# Antibody mutations against an ANTAR domain-containing protein

The target is an ANTAR domain-containing protein from Mycolicibacterium sphagni.

Target sequence: MRTFSRAHVLTARLRTALLVRPVIDRVVGLIRGRSGRSAEHALSHLRAISQAEQRKLVDVAQSLVDEAVRRARPRTSPAPGV

Starting antibody Fv, with heavy (HC) and light (LC) chains each numbered sequentially: VH: QVQLQETGGGLVQPGGSMKISCVTSGFEFELYDMSWVRQSPGKGLEWVAEIDPEFLGGTTYYAPSVKGRFTVSRDDSQNMVYLQMNNLRAEDTGIYYCAQILYVGSAMKYWGQGTTVTVSS VL: DIVLTQTPLTLPVSPGQRATISCRASQSVLWSGRNYLNWYQQKPGQPPKLLVHAASNLASGVPARFSGSGSGTDFTLTIHPVEPEDFATYYCQQSLALPITFGGGTKLEIK

The predicted pose of the binder on its target:
């Protein structure tokens, strides 16, 4: 583990956590909005998928975001913006 | 070990109705989208319907050729997916498979053996 | 709808040779860095079996003689060397857009 001053650089572990947390939070919000399940219940489902597919939790969350966006997209383009 | 088995196929007259079922075991059914795909000599493989798991709201999707006539549903407590087919036409004839869809690549990983639906006057 | 065109329709090969099967999509199936193009093998009397997902990732248990490549609209499934158990029909499938669609199939036959 690298240790740096807080004024210069976030640690690699902390930087990674900041980058992945927003996508997991978005998926939890998606699940709650679609099914009314609690945040704890939603996260439990993400962890179960991560274990079942042997994939990192953030990669599972990204797959769910991508599916939701793909299913909502207009007919004119499959990948409109990224 | 993963198993998917479709049942309920058979002979039906045009305009008739039929419900087919898929029982699953050996995977966490409640986590996954499920789909129905049919196969016929004239049209090959044709996606028919798909249903999200209940934790994602259970949203259903249909091919244009069956929308308004077919209804997909699931019972996550029994590991079952169903397809209610109404106002059947000759072109609905085929082997009907259920399949489990992975999150990675949205690929159809596990398939049942299929049940045959024949729509003939 | 995204139409998938497979070529050839029938591919005669001898065991030990290379088989190359093409799938062309009417619209790009690349989205956010991922190609939503899958390959299946089907033998008579059996359901399709997943071989490759996301253009190039071998499914678990699939022999290394199978490989997928391509991006956007043009995709290839390669079998090298062809083994006797590989004589079957191969389908591509796009998972990007509803309705989900399949190619018409390529029948790999013994030469």
């Amino acid at each position: 583990m690298r240790t740096f001053s807080r004024a210069h650089v976030l640690t690699a572990r902390l930087r990674t956590a900041l980058l992945v947390r927003p996508v997991i939070d978005r998926v939890v919000g998606l699940i709650r909005g679609r099914s009314g399940r609690s945040a704890e219940h939603a996260l439990s489902h993400l962890r179960a998928i991560s274990q079942a597919e042997q994939r990192k939790l953030v990669d599972v969350a990204q797959s769910l975001v991508d599916e939701a966006v793909r299913r909502a997209r207009p007919r004119t383009s499959p990948a409109p913006g990224v | 070990q993963v198993q998917l088995q479709e049942t309920g196929g058979g002979l039906v007259q045009p305009g008739g109705s039929m419900k087919i079922s898929c029982v699953t075991s050996g995977f966490e059914f409640e986590l996954y989208d499920m789909s129905w795909v049919r196969q016929s000599p004239g049209k090959g493989l044709e996606w028919v319907a798909e249903i999200d798991p209940e934790f994602l709201g259970g949203t259903t999707y249909y091919a244009p050729s069956v929308k308004g006539r077919f209804t997909v549903s699931r019972d996550d407590s029994q590991n079952m997916v169903y397809l209610q087919m109404n106002n059947l036409r000759a072109e609905d004839t085929g082997i009907y498979y259920c399949a489990q869809i992975l999150y990675v690549g949205s690929a159809m990983k596990y398939w049942g053996q299929g049940t045959t639906v024949t729509v003939s006057s | 709808d995204i139409v998938l065109t497979q070529t050839p329709l029938t591919l005669p090969v001898s065991p030990g040779q290379r088989a190359t099967i093409s799938c062309r999509a009417s619209q790009s199936v690349l989205w956010s860095g991922r190609n939503y193009l899958n390959w299946y093998q089907q033998k008579p009397g059996q359901p399709p079996k997943l071989l490759v997902h996301a253009a190039s990732n071998l499914a678990s248990g699939v022999p290394a003689r199978f490989s997928g490549s391509g991006s956007g609209t043009d995709f290839t499934l390669t079998i090298h060397p062809v083994e006797p158990e590989d004589f079957a029909t191969y389908y591509c499938q796009q998972s990007l857009a509803l309705p989900i669609t399949f190619g018409g199939g390529t029948k790999l036959e013994i030469k």

All structures and binding effects here come from computational prediction, not from experiment.

## Around CDR-H1

Step 1. The thing to know about HC D33F is that it weakens the predicted interaction. The aspartate sits near the like-charged target E67, whereas phenylalanine packs against target E67 and R71. Removing a repulsion looks helpful, and although HC Y32 loses its packing on target E53, the contacts do not clearly explain the drop. The starting design remains the reference.

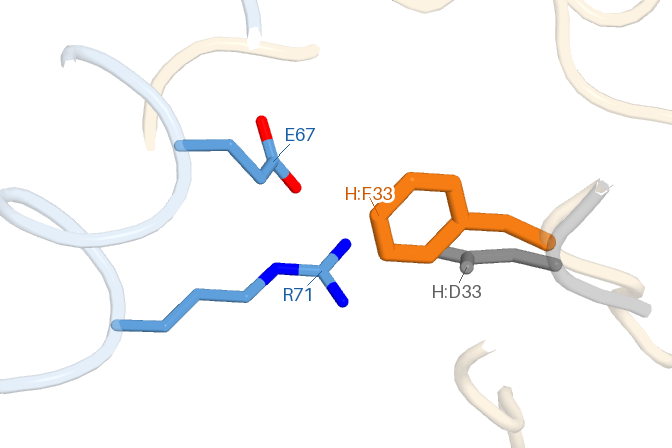
HC D33F beside target E67 and R71, with the old side chain gray, the new one orange and target residues blue. In every panel, a dashed line is a polar contact in that particular model; a bond that most other predictions lack is treated as absent in the text.

Step 2. Predicted affinity for the HC Y32W variant goes up. Tyrosine hydrogen-bonds to target E53 and packs against it. Tryptophan gives up that bond but covers target I49, A52 and E53, so broader nonpolar contact with this helix probably outweighs the loss. This variant becomes the reference.

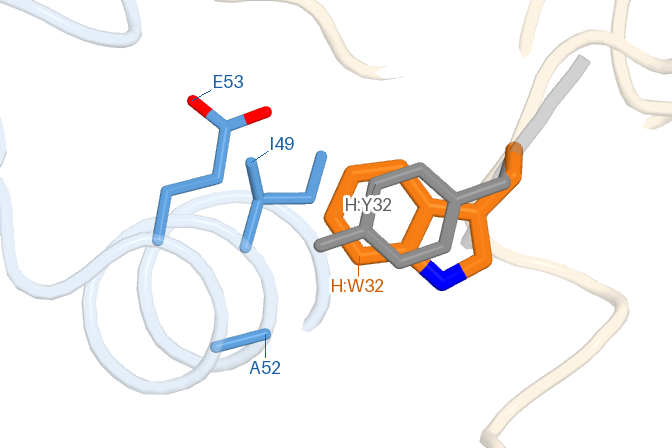
HC Y32W with target I49, A52 and E53.

Step 3. In the variant with HC L31N, W32I and L102A plus LC L98I, the binder's predicted hold is much weaker. HC N31 trades packing on target H45, A48 and I49 for a hydrogen bond to H45, HC I32 makes no lasting contact, and HC A102 only grazes target E53. LC I98 still meets target R71. Uncovering the nonpolar patch is a likely cause, though no mutation is isolated. The reference stays.

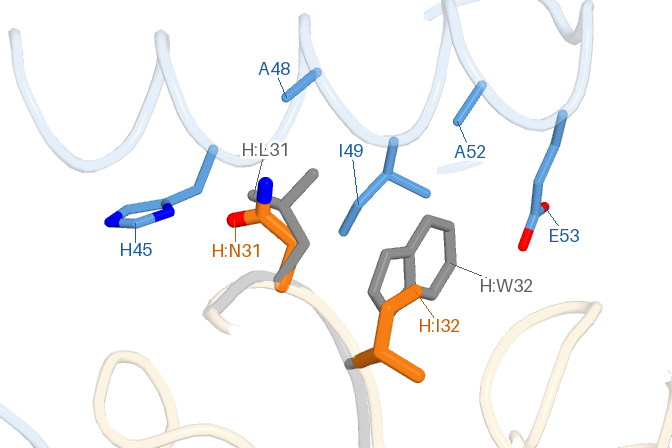
HC L31N and W32I with target H45, A48, I49, A52 and E53.

## The light chain and target D66 to R70

Step 4. The computed verdict on HC L102I and V104S with LC W31F and S32N is improved binding. LC N32 packs and hydrogen-bonds with target D66, which serine hardly reached, while LC F31 preserves the packing on target D66, V69 and R70. HC I102 and S104 both make less contact with target E53, though S104 retains its backbone bond there. The new bond to D66 may contribute, but credit belongs to the group. All four carry forward into the reference.

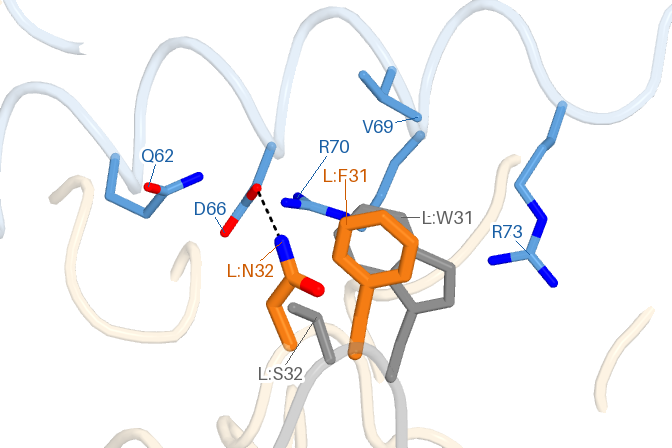
LC W31F and S32N with target Q62, D66, V69, R70 and R73.

Step 5. The thing to know about HC D33E with LC N32Y, Y36D and L96K is that the set greatly weakens the modelled interaction. HC E33 is still an acid beside target E67, and LC Y32 loses the hydrogen bond to target D66. LC D36 gains a salt bridge to target R70, but LC L96, LC S95 and HC S106 all lose their hydrogen bonds to that arginine. One ion pair apparently cannot offset these losses. The set is dropped.

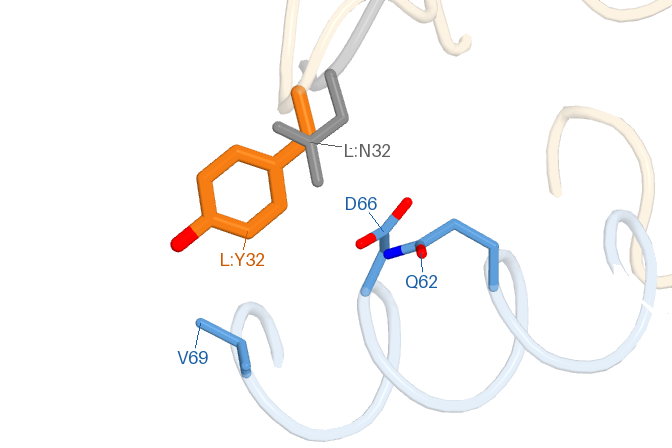
LC N32Y near target Q62, D66 and V69.

Step 6. Predicted affinity for HC E50G with LC F31D, Y36F and L96I goes down. HC G50 forfeits the salt bridge to target R71. LC D31 pairs with target R70 but gives up target V69 and puts an acid beside target D66. LC F36 and I96 still pack on R70, yet the same three hydrogen bonds disappear. Any of these costs may matter, and the reference stands.

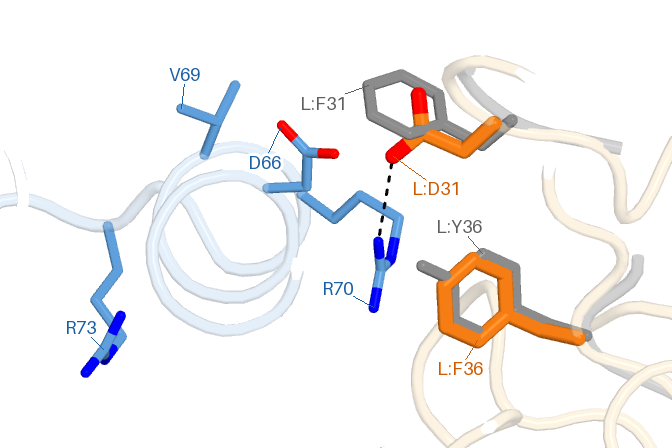
LC F31D and Y36F with target D66, V69, R70 and R73.

## CDR-H3 and CDR-L3

Step 7. In the HC Y103E variant, the predicted hold is far weaker. Tyrosine packs between target I49 and L64 and bonds to target E53 through the backbone. The variant cannot be placed reliably, so its contacts are unknown. A charge is plausibly a poor fit for this nonpolar spot. Tyrosine stays.

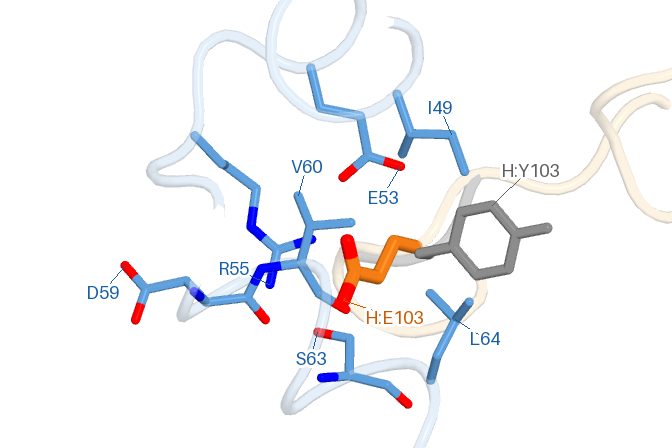
HC Y103E, laid onto the reference pose, among target I49, E53, R55, D59, V60, S63 and L64.

Step 8. The predicted verdict on LC A97E is essentially unchanged binding. Neither side chain has a persistent target contact, which probably explains why the added charge matters little. It is not kept.

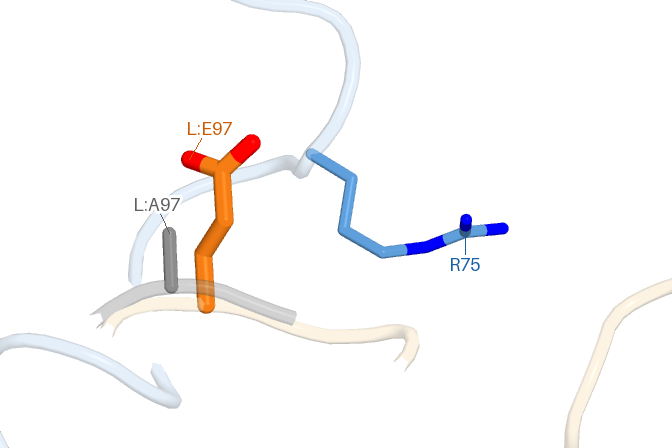
LC A97E with target R75.

Step 9. The thing to know about HC W32Y, D33N and S104Y with LC L96Y is that together they leave the modelled interaction about where it was. HC Y32 loses target I49 and A52, while HC N33 removes the like charge near target E67. HC Y104 and LC Y96 preserve their predecessors' contacts, and HC D52 regains a salt bridge to target R34. Gains may be masking the loss of tryptophan. The reference is retained.

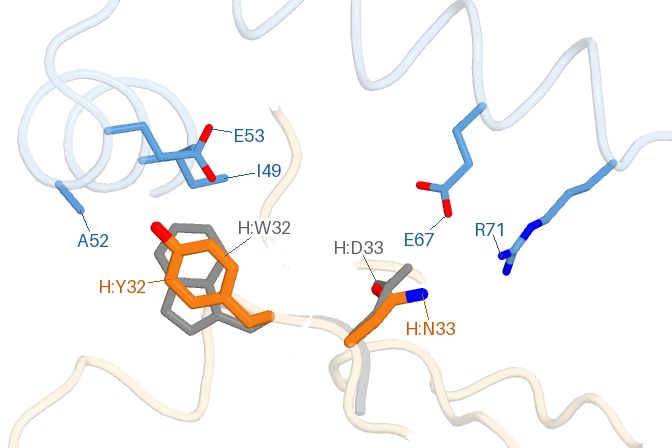
HC W32Y and D33N with target I49, A52, E53, E67 and R71.

Step 10. Predicted affinity for the HC S106D variant stays about the same. Serine's hydrogen bond to target R70 becomes a salt bridge, but the new acid also lies near target E67. Attraction and repulsion may cancel, and serine remains.

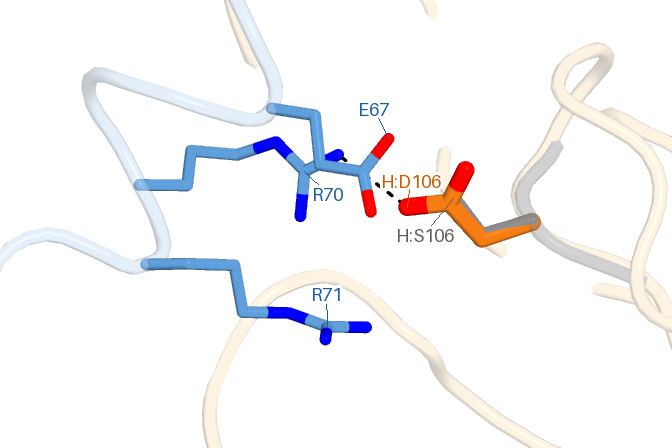
HC S106D with target E67, R70 and R71.

Step 11. In the LC L96F variant, the computed hold is practically unchanged. Both residues pack on target R70 and bond to it through the backbone, so the ring seems to add little. Leucine remains.

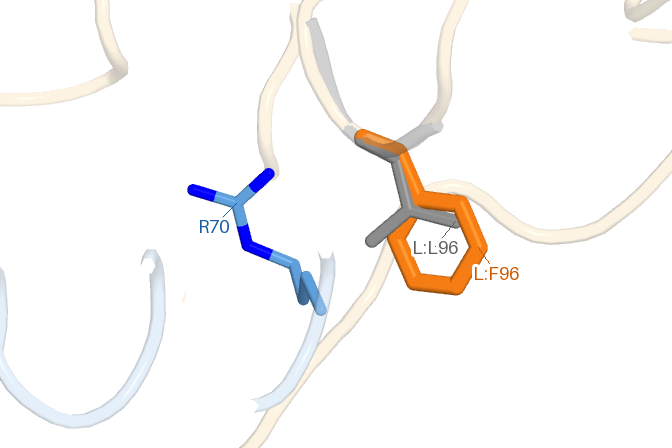
LC L96F against target R70.

Step 12. The predicted verdict on HC E30I, S104T and S106Q with LC N32F is sharply reduced binding. HC position 30 only brushes target H45 either way, and HC T104 adds a hydrogen bond to target E53. However, HC Q106 exchanges the bond to target R70 for packing on target E67, and LC F32 nearly loses touch with target D66. These two polar losses are plausible causes, though neither is isolated. Nothing carries forward.

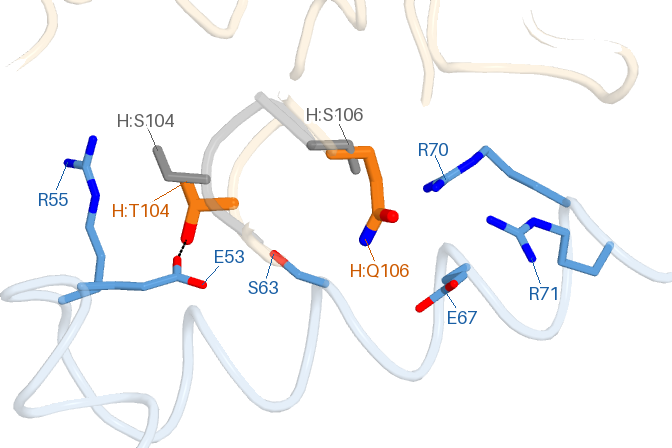
HC S104T and S106Q with target E53, R55, S63, E67, R70 and R71.

Step 13. The thing to know about HC L31V, D33N and Y103R with LC L96W is that the combination severely weakens the predicted interaction. HC V31 no longer reaches target H45. HC R103 forms a salt bridge with target E67 but leaves target I49, and HC S106 loses its bond to target R70. HC N33 again removes a like charge, and LC W96 keeps leucine's contacts. The result fits a dislike of charge at HC 103 without proving it. The reference stays.

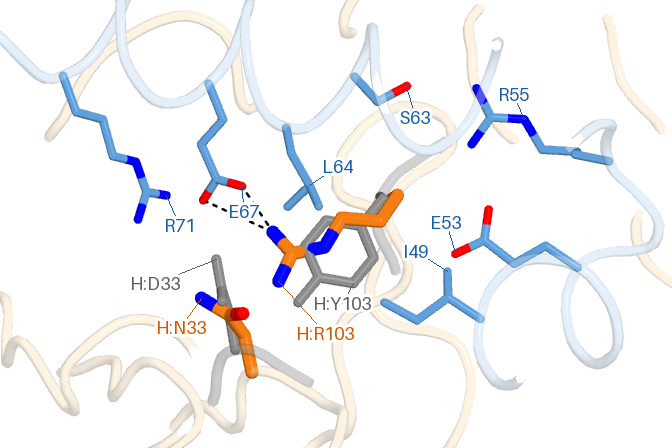
HC Y103R and D33N with target I49, E53, R55, S63, L64, E67 and R71.

## CDR-H2 and its neighbours

Step 14. Predicted affinity for HC D33Y, F55A and Y103V with LC L96D stays roughly level. HC V103 still packs on target I49 and L64, suggesting that a smaller nonpolar residue can serve. HC Y33 packs on target L64 and E67, while HC A55 loses target I31 and HC L56 leaves L64. LC D96 keeps the backbone bond to target R70 and adds a salt bridge to target R73. These trades may balance, and none is adopted.

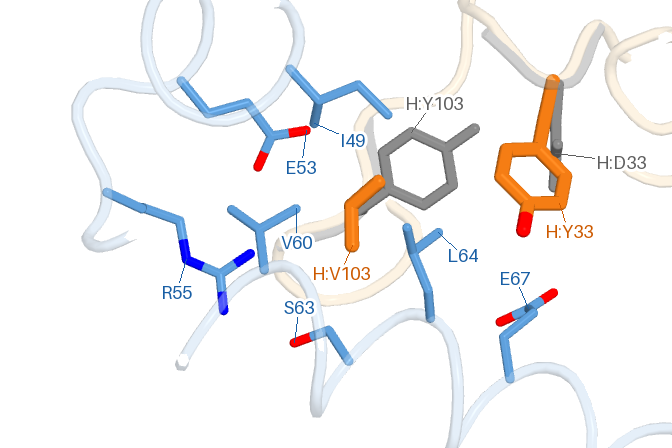
HC Y103V and D33Y with target I49, E53, R55, V60, S63, L64 and E67.

Step 15. In the HC L56Y variant, the modelled hold is much weaker. Leucine rests on target L64, whereas tyrosine lies against target I31, R34 and H45 and hydrogen-bonds to the latter two. The contacts do not explain so large a drop, since step 14 also loses the L64 contact. The ring may crowd the space used by HC F55. Leucine stays.

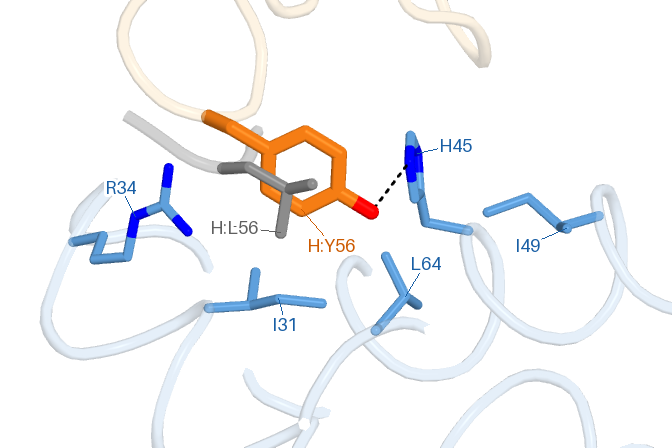
HC L56Y with target I31, R34, H45, I49 and L64.

Step 16. The computed verdict on HC F55G, G57L and S106Y with LC Y36T is greatly reduced binding. HC G55 keeps the backbone bond to target S35 but loses all packing on target I31, R37 and H45, and LC T36 scarcely reaches target R70. HC L57 gains packing on target R34, and HC Y106 on target S63, E67 and R70. Lost aromatic packing or a reshaped CDR-H2 could outweigh these additions. The reference is unchanged.

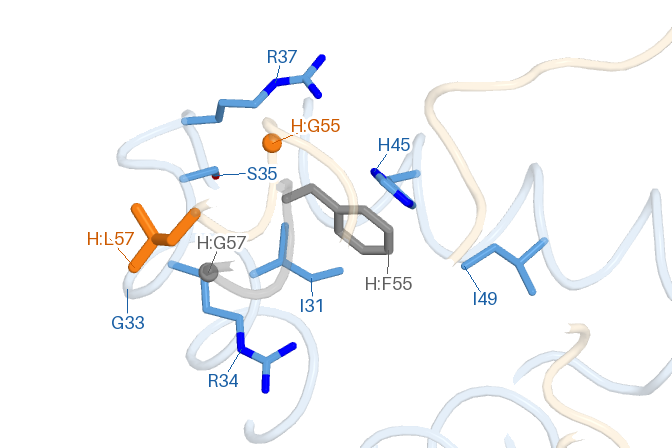
HC F55G and G57L with target I31, G33, R34, S35, R37, H45 and I49.

## What the target wants

The best design comes from step 4 and carries HC Y32W, L102I and V104S with LC W31F and S32N. It is predicted to bind far better than the start, with a confidently modelled interface.

Final sequences: VH: QVQLQETGGGLVQPGGSMKISCVTSGFEFELWDMSWVRQSPGKGLEWVAEIDPEFLGGTTYYAPSVKGRFTVSRDDSQNMVYLQMNNLRAEDTGIYYCAQIIYSGSAMKYWGQGTTVTVSS VL: DIVLTQTPLTLPVSPGQRATISCRASQSVLFNGRNYLNWYQQKPGQPPKLLVHAASNLASGVPARFSGSGSGTDFTLTIHPVEPEDFATYYCQQSLALPITFGGGTKLEIK

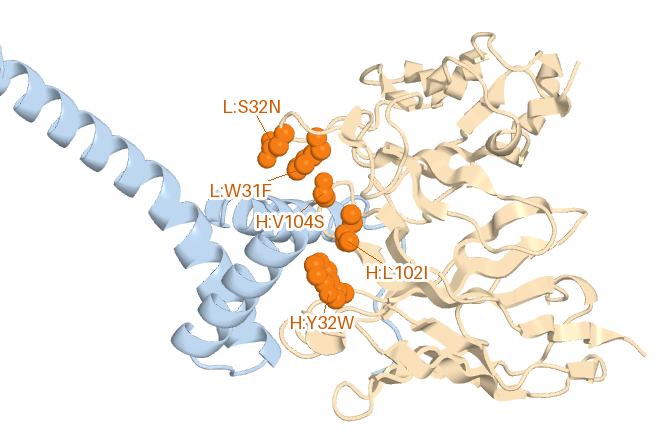
The final complex, with the target pale blue, the binder pale orange and side chains that differ from the start as orange spheres.

The predictions favor nonpolar cover over target H45, A48, I49, A52 and L64. HC L31, F55, L56 and Y103 supply it alongside HC W32, the only gain traced to a single mutation. HC 103 appears to need an uncharged, hydrophobic side chain.

Along target D66 to R71, they favor packing combined with well-placed polar bonds. LC F31 and Y36 provide aromatic surface, LC N32 bonds to target D66, and HC E50 pairs with target R71. Target R70 is held by HC S106 and the backbones of LC S95 and L96. Phenylalanine is tolerated at LC 96, as is glutamate at LC 97 and aspartate at HC 106.

The predictions argue against charge at HC 103, tyrosine at HC 56, phenylalanine alone at HC 33, and stripping several packing side chains at once. Added salt bridges to target R70 or E67 never accompany a predicted gain, so they give little reason to sacrifice existing packing or hydrogen bonds.